# Reshaping a nanobody interface on HicA

A lone cysteine lies on a strand of the mRNA interferase HicA from an unclassified Breznakia. With a methionine and two aromatic rings, it forms a hydrophobic patch bordered by polar side chains. The nanobody (VHH) described here was modelled against this site. All structures and outcomes were computational predictions, and none was measured in an experiment.

Target sequence, possibly a single domain: MPYTPGEMMRLLNRNGFTCIRVRGSHYRFYNKSSKRSVTVPNHSKDLKKGTEHQILKDAGLLHLKK

Starting nanobody: EVQLVESGGGLVQAGGSLRLSCAASGSPGSSFVMRWYRQAPGKQRELVASIYLGGGTEYVDSVKGRFTISRDNAENTLYLQMNSLKPEDTAVYYCWDFPNVGGGRSYWGQGTQVTVSS

Modelled complex:
């Protein structure tokens, strides 16, 4: 099952990311330690698998993919 | 479930100050984004200020330099310090919360009335 946007944001936060900006339905998260940025779209109940994969990859969290 | 309770509204003379508070319950983590909105009679609700978990703030131009948004992450409480109040600031002020729980949903408070007399 892919993460929902809310689940992804919570996962990011548990892994050192904080929300630094919102534009429309797009939530920008940043990790100060790794200097990585990712954007989570909050349009639907579930993230599409491609989007979920890319967010986890860019966050350095692919090991947490279900 | 997240519940938001605003307080601190009231009647104040032009040039005066008020401090609004919004207590968010049911949100054990720090909220990702919190905001103040306001709605004057006969007008659409407008964004007043935003504060992000990462520390950034944003304001509508008409309040910049006069209003300060802040939050207490430990208490999950949002504040709006309103200085140099003008009659045009008269509105119902609403707290808005996008919590670290709640499945990607936002929540609204019931509002607190601010009235600025000339």
């Amino acid at each position: 099952m892919p993460y929902t946007p809310g689940e992804m944001m919570r996962l990011l936060n548990r892994n050192g990311f904080t929300c630094i900006r919102v534009r429309g339905s797009h939530y920008r998260f940043y990790n100060k330690s790794s200097k990585r940025s990712v954007t989570v779209p909050n349009h639907s109940k579930d993230l599409k698998k491609g989007t979920e994969h890319q967010i986890l990859k860019d966050a350095g969290l692919l090991h947490l993919k279900k | 479930e997240v519940q938001l309770v605003e307080s601190g509204g009231g009647l104040v003379q032009a040039g005066g100050s008020l401090r609004l508070s919004c207590a968010a319950s049911g949100s054990p983590g720090s909220s990702f984004v919190m905001r103040w909105y306001r709605q004057a009679p006969g007008k659409q609700r407008e964004l007043v200020a935003s504060i992000y978990l990462g520390g950034g703030t944003e304001y509508v131009d008409s309040v910049k330099g006069r209003f300060t948004i802040s939050r207490d992450n430990a208490e999950n409480t949002l504040y709006l310090q309103m200085n140099s109040l003008k009659p045009e600031d008269t509105a119902v002020y609403y707290c808005w919360d996008f919590p670290n729980v709640g499945g990607g949903r936002s929540y609204w408070g019931q509002g607190t009335q601010v009235t600025v007399s000339s």

Residues are numbered sequentially along each chain, not by an antibody scheme. At the start, binder F32 in CDR1 rested against target M9, N13, C19 and F29. CDR2 ran along target T18 to V22, while CDR3 reached target M9, N13, Y27 and N42. Each variant was compared with the parent sequence, the best design up to that point. All replacements were in the binder.

## Variant 1: V101T

V101T greatly improved the modelled interface and was kept. Valine in CDR3 had only grazed target R10, whereas threonine hydrogen-bonded to it through the binder backbone. Binder G102 also gained a backbone-to-backbone bond with target E7, and binder V33 met target V22. Threonine is a polar residue of valine's shape and may have settled the loop against this charged helix.

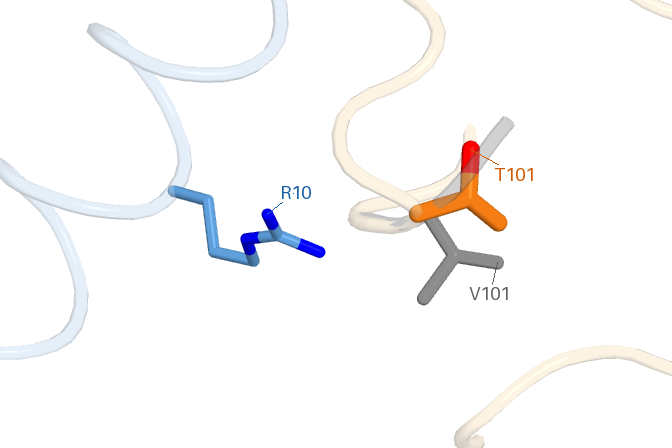
V101T beside target R10, with the old side chain gray, the new one orange and the target's residues blue. Here and below, any dashes link polar atoms that lie close in one sampled model; the discussion ignores those that don't recur across predictions.

## Variant 2: F98H

F98H ranked lower than the parent sequence. Histidine kept phenylalanine's packing against target M9 and Y27 and added a hydrogen bond to Y27, while binder R35 bonded to the backbone of target V22. These gains did not explain the decline.

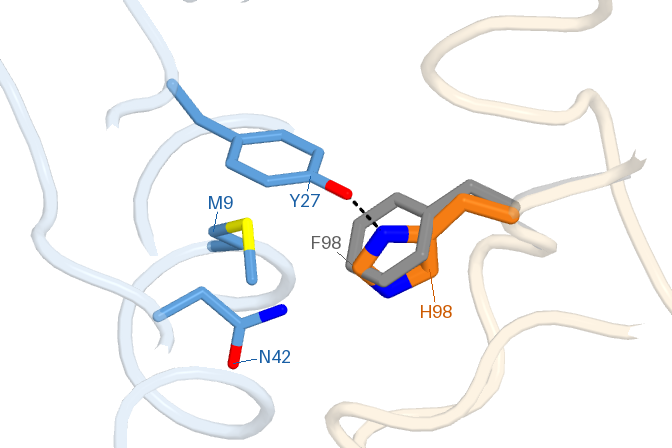
F98H with target M9, Y27 and N42.

## Variant 3: R35K/L53I/G102D

With R35K/L53I/G102D, the modelled interface deteriorated. The first two replacements left their own contacts unchanged. Aspartate 102 formed a salt bridge with target R10 and lay against target E7, but the backbone bonds from binder positions 54, 101 and 102 disappeared. The new charge pair may not have repaid those losses, especially beside an acidic glutamate.

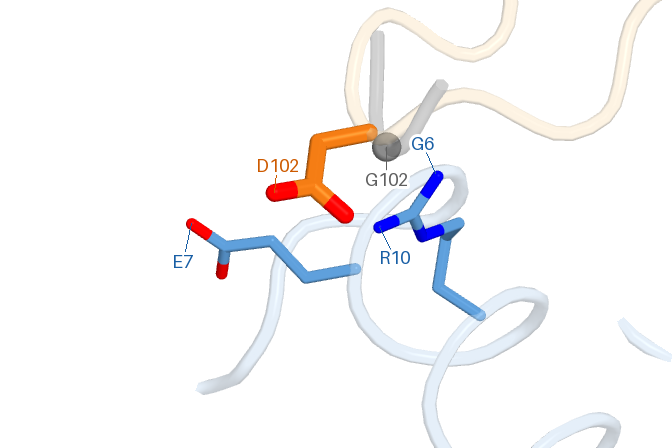
G102D with target G6, E7 and R10.

## Variant 4: E58D/T101V

E58D/T101V ranked far lower. Neither acid at position 58 held a steady target contact. Valine 101 again merely brushed target R10, and the bonds from binder G102 to target E7 and from binder Y52 to the backbone of target V22 were lost. Since this undid variant 1, valine was the likelier cause.

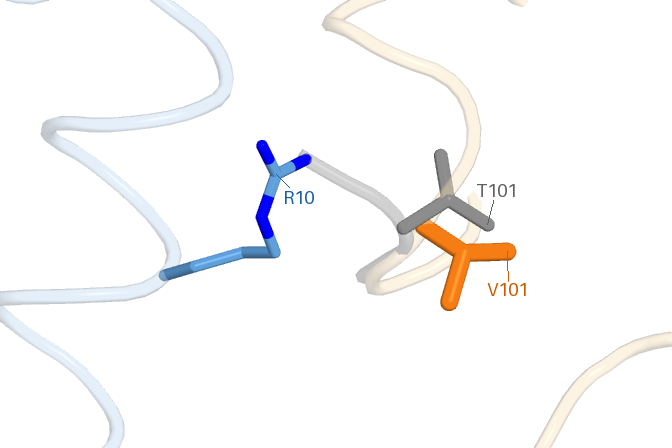
T101V beside target R10.

## Variant 5: Y52S/F98G/G103R

The modelled interface deteriorated sharply under Y52S/F98G/G103R, and the binder could not be placed reliably. Binder Y52 had covered target C19 through V22, F98 had leaned on target M9 and Y27, and G103 had skimmed target G6. Removing two rings probably cost much buried surface, although the three effects could not be separated.

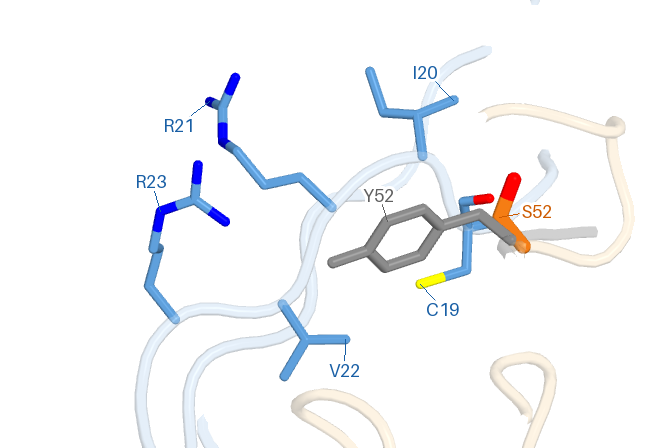
Y52S laid onto the earlier design's pose, with target C19, I20, R21, V22 and R23.

## Variant 6: G103P

G103P alone ranked far lower. Glycine had lightly touched target G6, while proline found no lasting partner. Binder T101 and G102 lost their bonds to target R10 and E7, respectively, although binder G102 and F32 gained contacts with R10. Proline restricts the backbone and may have disturbed this particular loop arrangement.

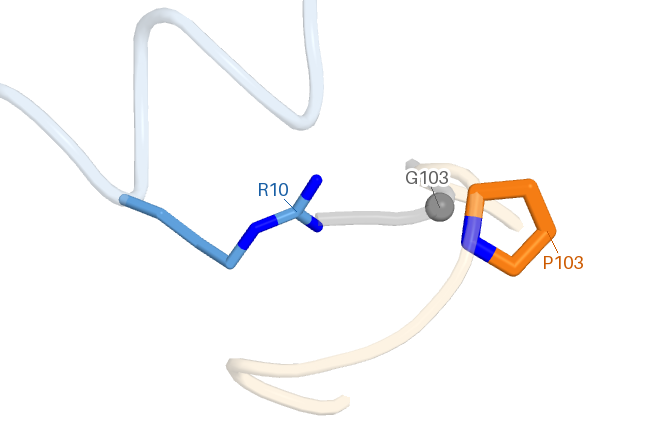
G103P with target R10.

## Variant 7: L53Q/F98H/T101K

L53Q/F98H/T101K ranked higher and became the parent sequence. Leucine 53 had simply rested on target T18. Glutamine kept that contact, hydrogen-bonded to target N13, and engaged target C19 through packing and bonds to its backbone. Histidine 98 bonded to target Y27 but left target M9. Lysine 101 held no steady contact, and the loop's bonds to target R10 and E7 were gone.

Glutamine's amide, able to donate and accept hydrogen bonds, suits a strand edge. It plausibly drove the gain, since F98H alone had ranked lower, but it was not tested separately.

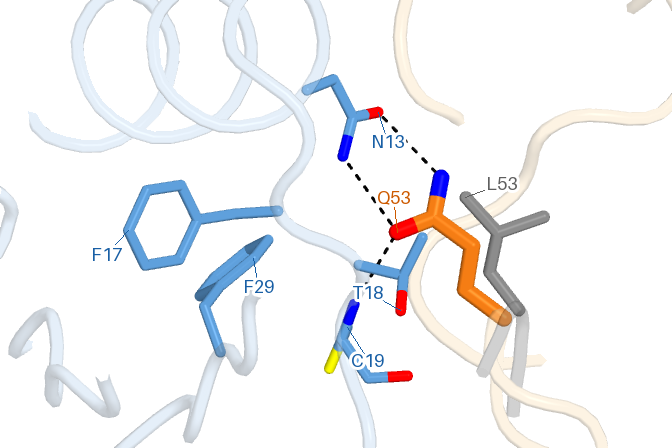
L53Q with target N13, F17, T18, C19 and F29.

## Variant 8: G102L/G103R

G102L/G103R made the modelled interface deteriorate. Neither glycine had been steadily touching the target. Leucine now lay against target E7 and R10, arginine stayed unengaged, and binder N100 bonded to target R10. The added contacts did not account for the result, though the loop may have missed glycine's flexibility.

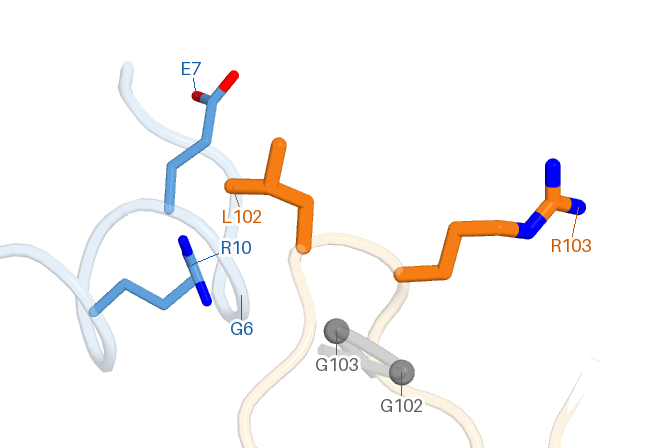
G102L/G103R with target G6, E7 and R10, the old binder laid onto the new pose.

## Variant 9: F32I/Y52F/H98F

F32I/Y52F/H98F ranked lower. Isoleucine 32 retained contact with target M9, C19, Y27 and F29, and phenylalanine 52 added target C19. Phenylalanine 98 regained target M9 but gave up the hydrogen bond to target Y27. That lost bond, or poorer filling of the patch by isoleucine, could have been responsible.

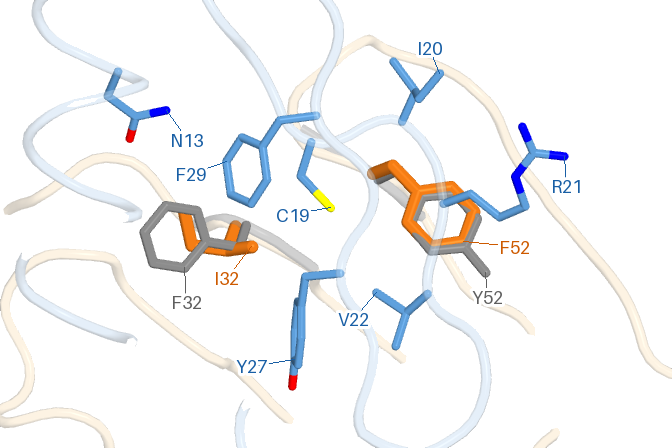
F32I/Y52F with target N13, C19, I20, R21, V22, Y27 and F29.

## Variant 10: G104E

G104E left the ranking essentially unchanged and was not kept. Where glycine had only grazed target G6, glutamate packed against it and hydrogen-bonded to its backbone and to target T4. The cost of taking a carboxylate out of water may have offset these bonds.

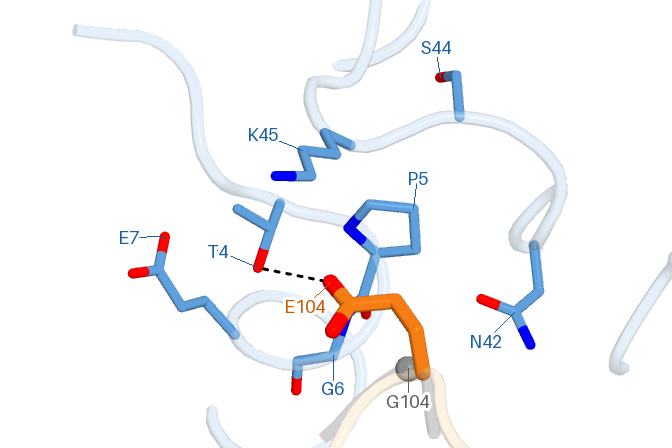
G104E with target T4, P5, G6, E7, N42, S44 and K45.

## Variant 11: Q53H

The modelled interface deteriorated with Q53H. Histidine kept only the packing against target T18, losing glutamine's bonds to target N13 and C19. Binder F32 and Y52 picked up packing on those two residues, while binder V33 left target Y27. A rigid ring apparently could not reproduce the flexible amide's bonding geometry.

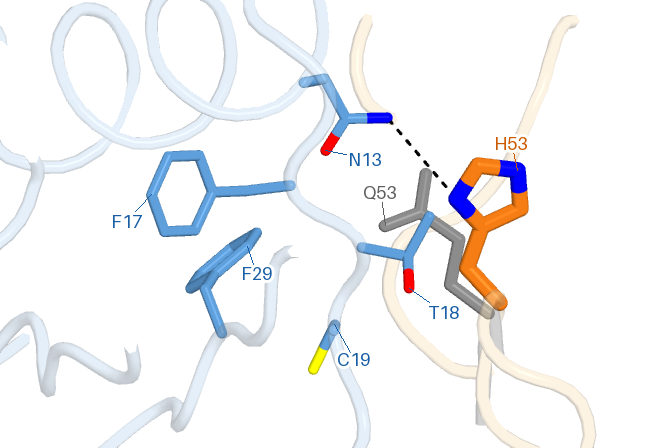
Q53H with target N13, F17, T18, C19 and F29.

## Variant 12: F32H/E58Q/G102S

F32H/E58Q/G102S ranked far lower, with no dependable binding pose. In the parent sequence, binder F32 had covered the hydrophobic patch, E58 had scarcely reached target R21, and G102 had no steady partner. A polar ring on the patch was thus the leading suspect, though not an isolated one.

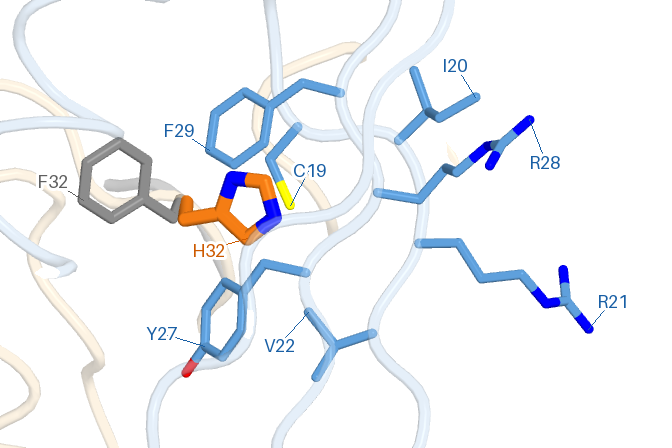
F32H laid onto the earlier design's pose, with target C19, I20, R21, V22, Y27, R28 and F29.

## Variant 13: G103P/G104N

G103P/G104N improved the modelled interface, and both replacements were carried forward. Asparagine 104 turned a glancing touch on target G6 into packing and hydrogen-bonded to target N42. Position 103 still had no steady contact, but the backbone of binder G102 bonded to target R10.

Proline had been costly in variant 6, but the loop bonds lost there were already absent here. It may now have helped position asparagine, or simply been tolerated.

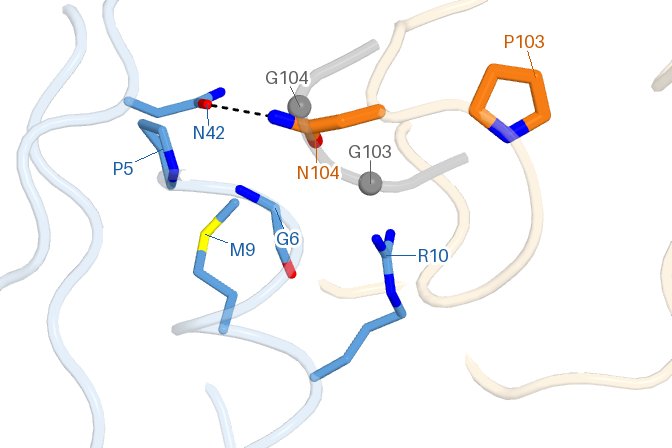
G103P/G104N with target P5, G6, M9, R10 and N42.

## Variant 14: F32K

F32K caused a steep deterioration of the modelled interface, leaving no trustworthy placement of the binder. Phenylalanine had sat against target M9, C19, Y27 and F29. Lysine probably failed because it lacks a broad nonpolar face and this patch offers no acid to balance its charge.

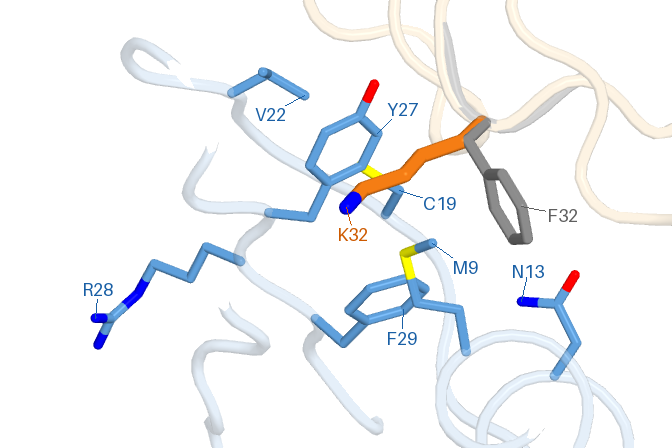
F32K laid onto the earlier design's pose, with target M9, N13, C19, V22, Y27, R28 and F29.

## Variant 15: Y52F

Y52F ranked about level with the parent sequence, so tyrosine stayed. Both rings lay across target I20, R21 and V22. The hydroxyl therefore seemed dispensable, which suggested that the other two replacements lay behind the decline in variant 9.

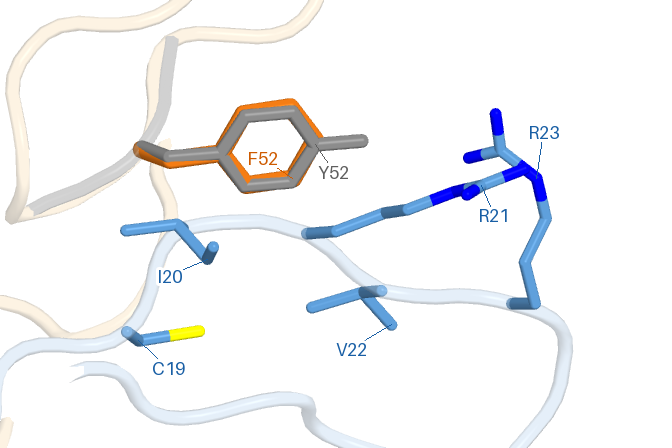
Y52F with target C19, I20, R21, V22 and R23.

## Variant 16: F32L/N104G

F32L/N104G ranked lower. Leucine touched the same four target residues as phenylalanine, but glycine 104 lost the packing on target G6 and the bond to target N42. Binder V33 left target Y27, while binder N100 gained contacts with target M9 and R10. Either the smaller hydrophobic side chain or the missing amide could explain the drop.

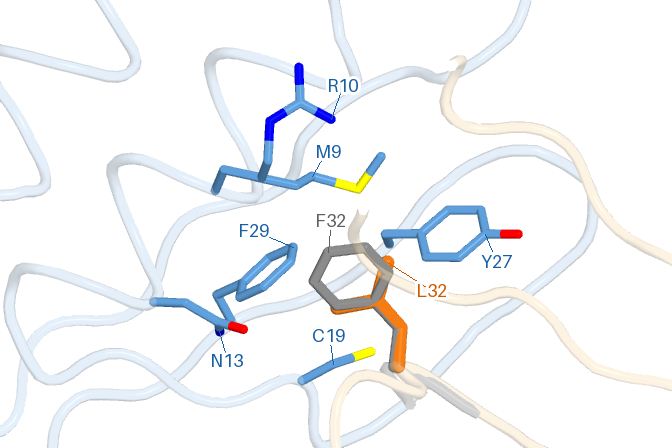
F32L with target M9, R10, N13, C19, Y27 and F29.

## Variant 17: F32P/V33Y/N104S

Under F32P/V33Y/N104S, the modelled interface deteriorated greatly. Proline 32 reached target C19 and Y27 but no longer M9 or F29. Tyrosine 33 kept valine's partners, and serine 104 made no steady contact. The bonds from binder N100 to target N13 and from binder G102 to target R10 also vanished. Thinner coverage of the patch and a looser CDR3 may both have contributed.

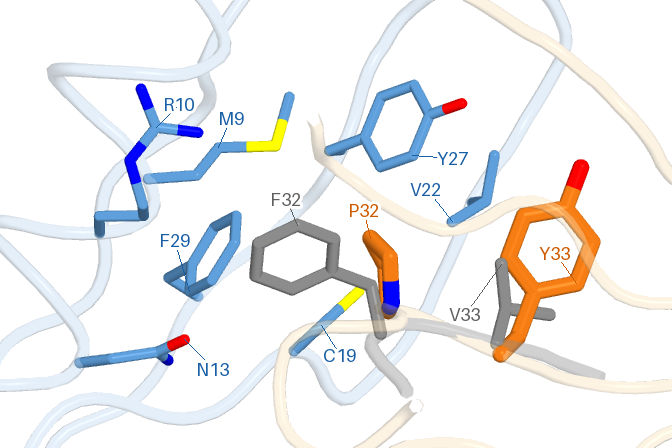
F32P/V33Y with target M9, R10, N13, C19, V22, Y27 and F29.

## What this target wants from a binder

The best design was variant 13, which carried L53Q/F98H/T101K/G103P/G104N relative to the start. It ranked far higher than the starting nanobody, and its interface was predicted with confidence.

Final sequence: EVQLVESGGGLVQAGGSLRLSCAASGSPGSSFVMRWYRQAPGKQRELVASIYQGGGTEYVDSVKGRFTISRDNAENTLYLQMNSLKPEDTAVYYCWDHPNKGPNRSYWGQGTQVTVSS

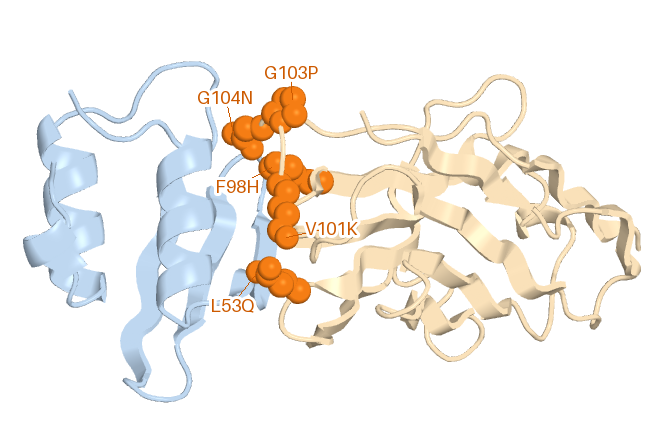
The whole final complex, with the target pale blue, the binder pale orange and side chains that differ from the start as orange spheres.

The predictions favored phenylalanine at binder position 32, covering target M9, C19, Y27 and F29, with binder V33 alongside on target V22 and Y27. Along the target strand, they favored an aromatic ring at binder position 52, either tyrosine or phenylalanine, and glutamine at 53 to bond with target N13 and the C19 backbone.

Polar contacts surrounded this core. Binder G54, H98, N100, G102 and N104 hydrogen-bonded to target C19, Y27, N13, R10 and N42, respectively, and binder E58 formed a salt bridge with target R23. Binder H98 and P103 depended on context, since each ranked lower alone and was kept only in combination.

The predictions argued against charge at binder position 32, and every variant with a smaller or more polar residue there also ranked lower. So did those that replaced binder Q53 or G102, although G102 was never changed alone. Extra contacts were not enough by themselves, and the favored design combined an intact aromatic core with well-placed hydrogen bonds at its edge.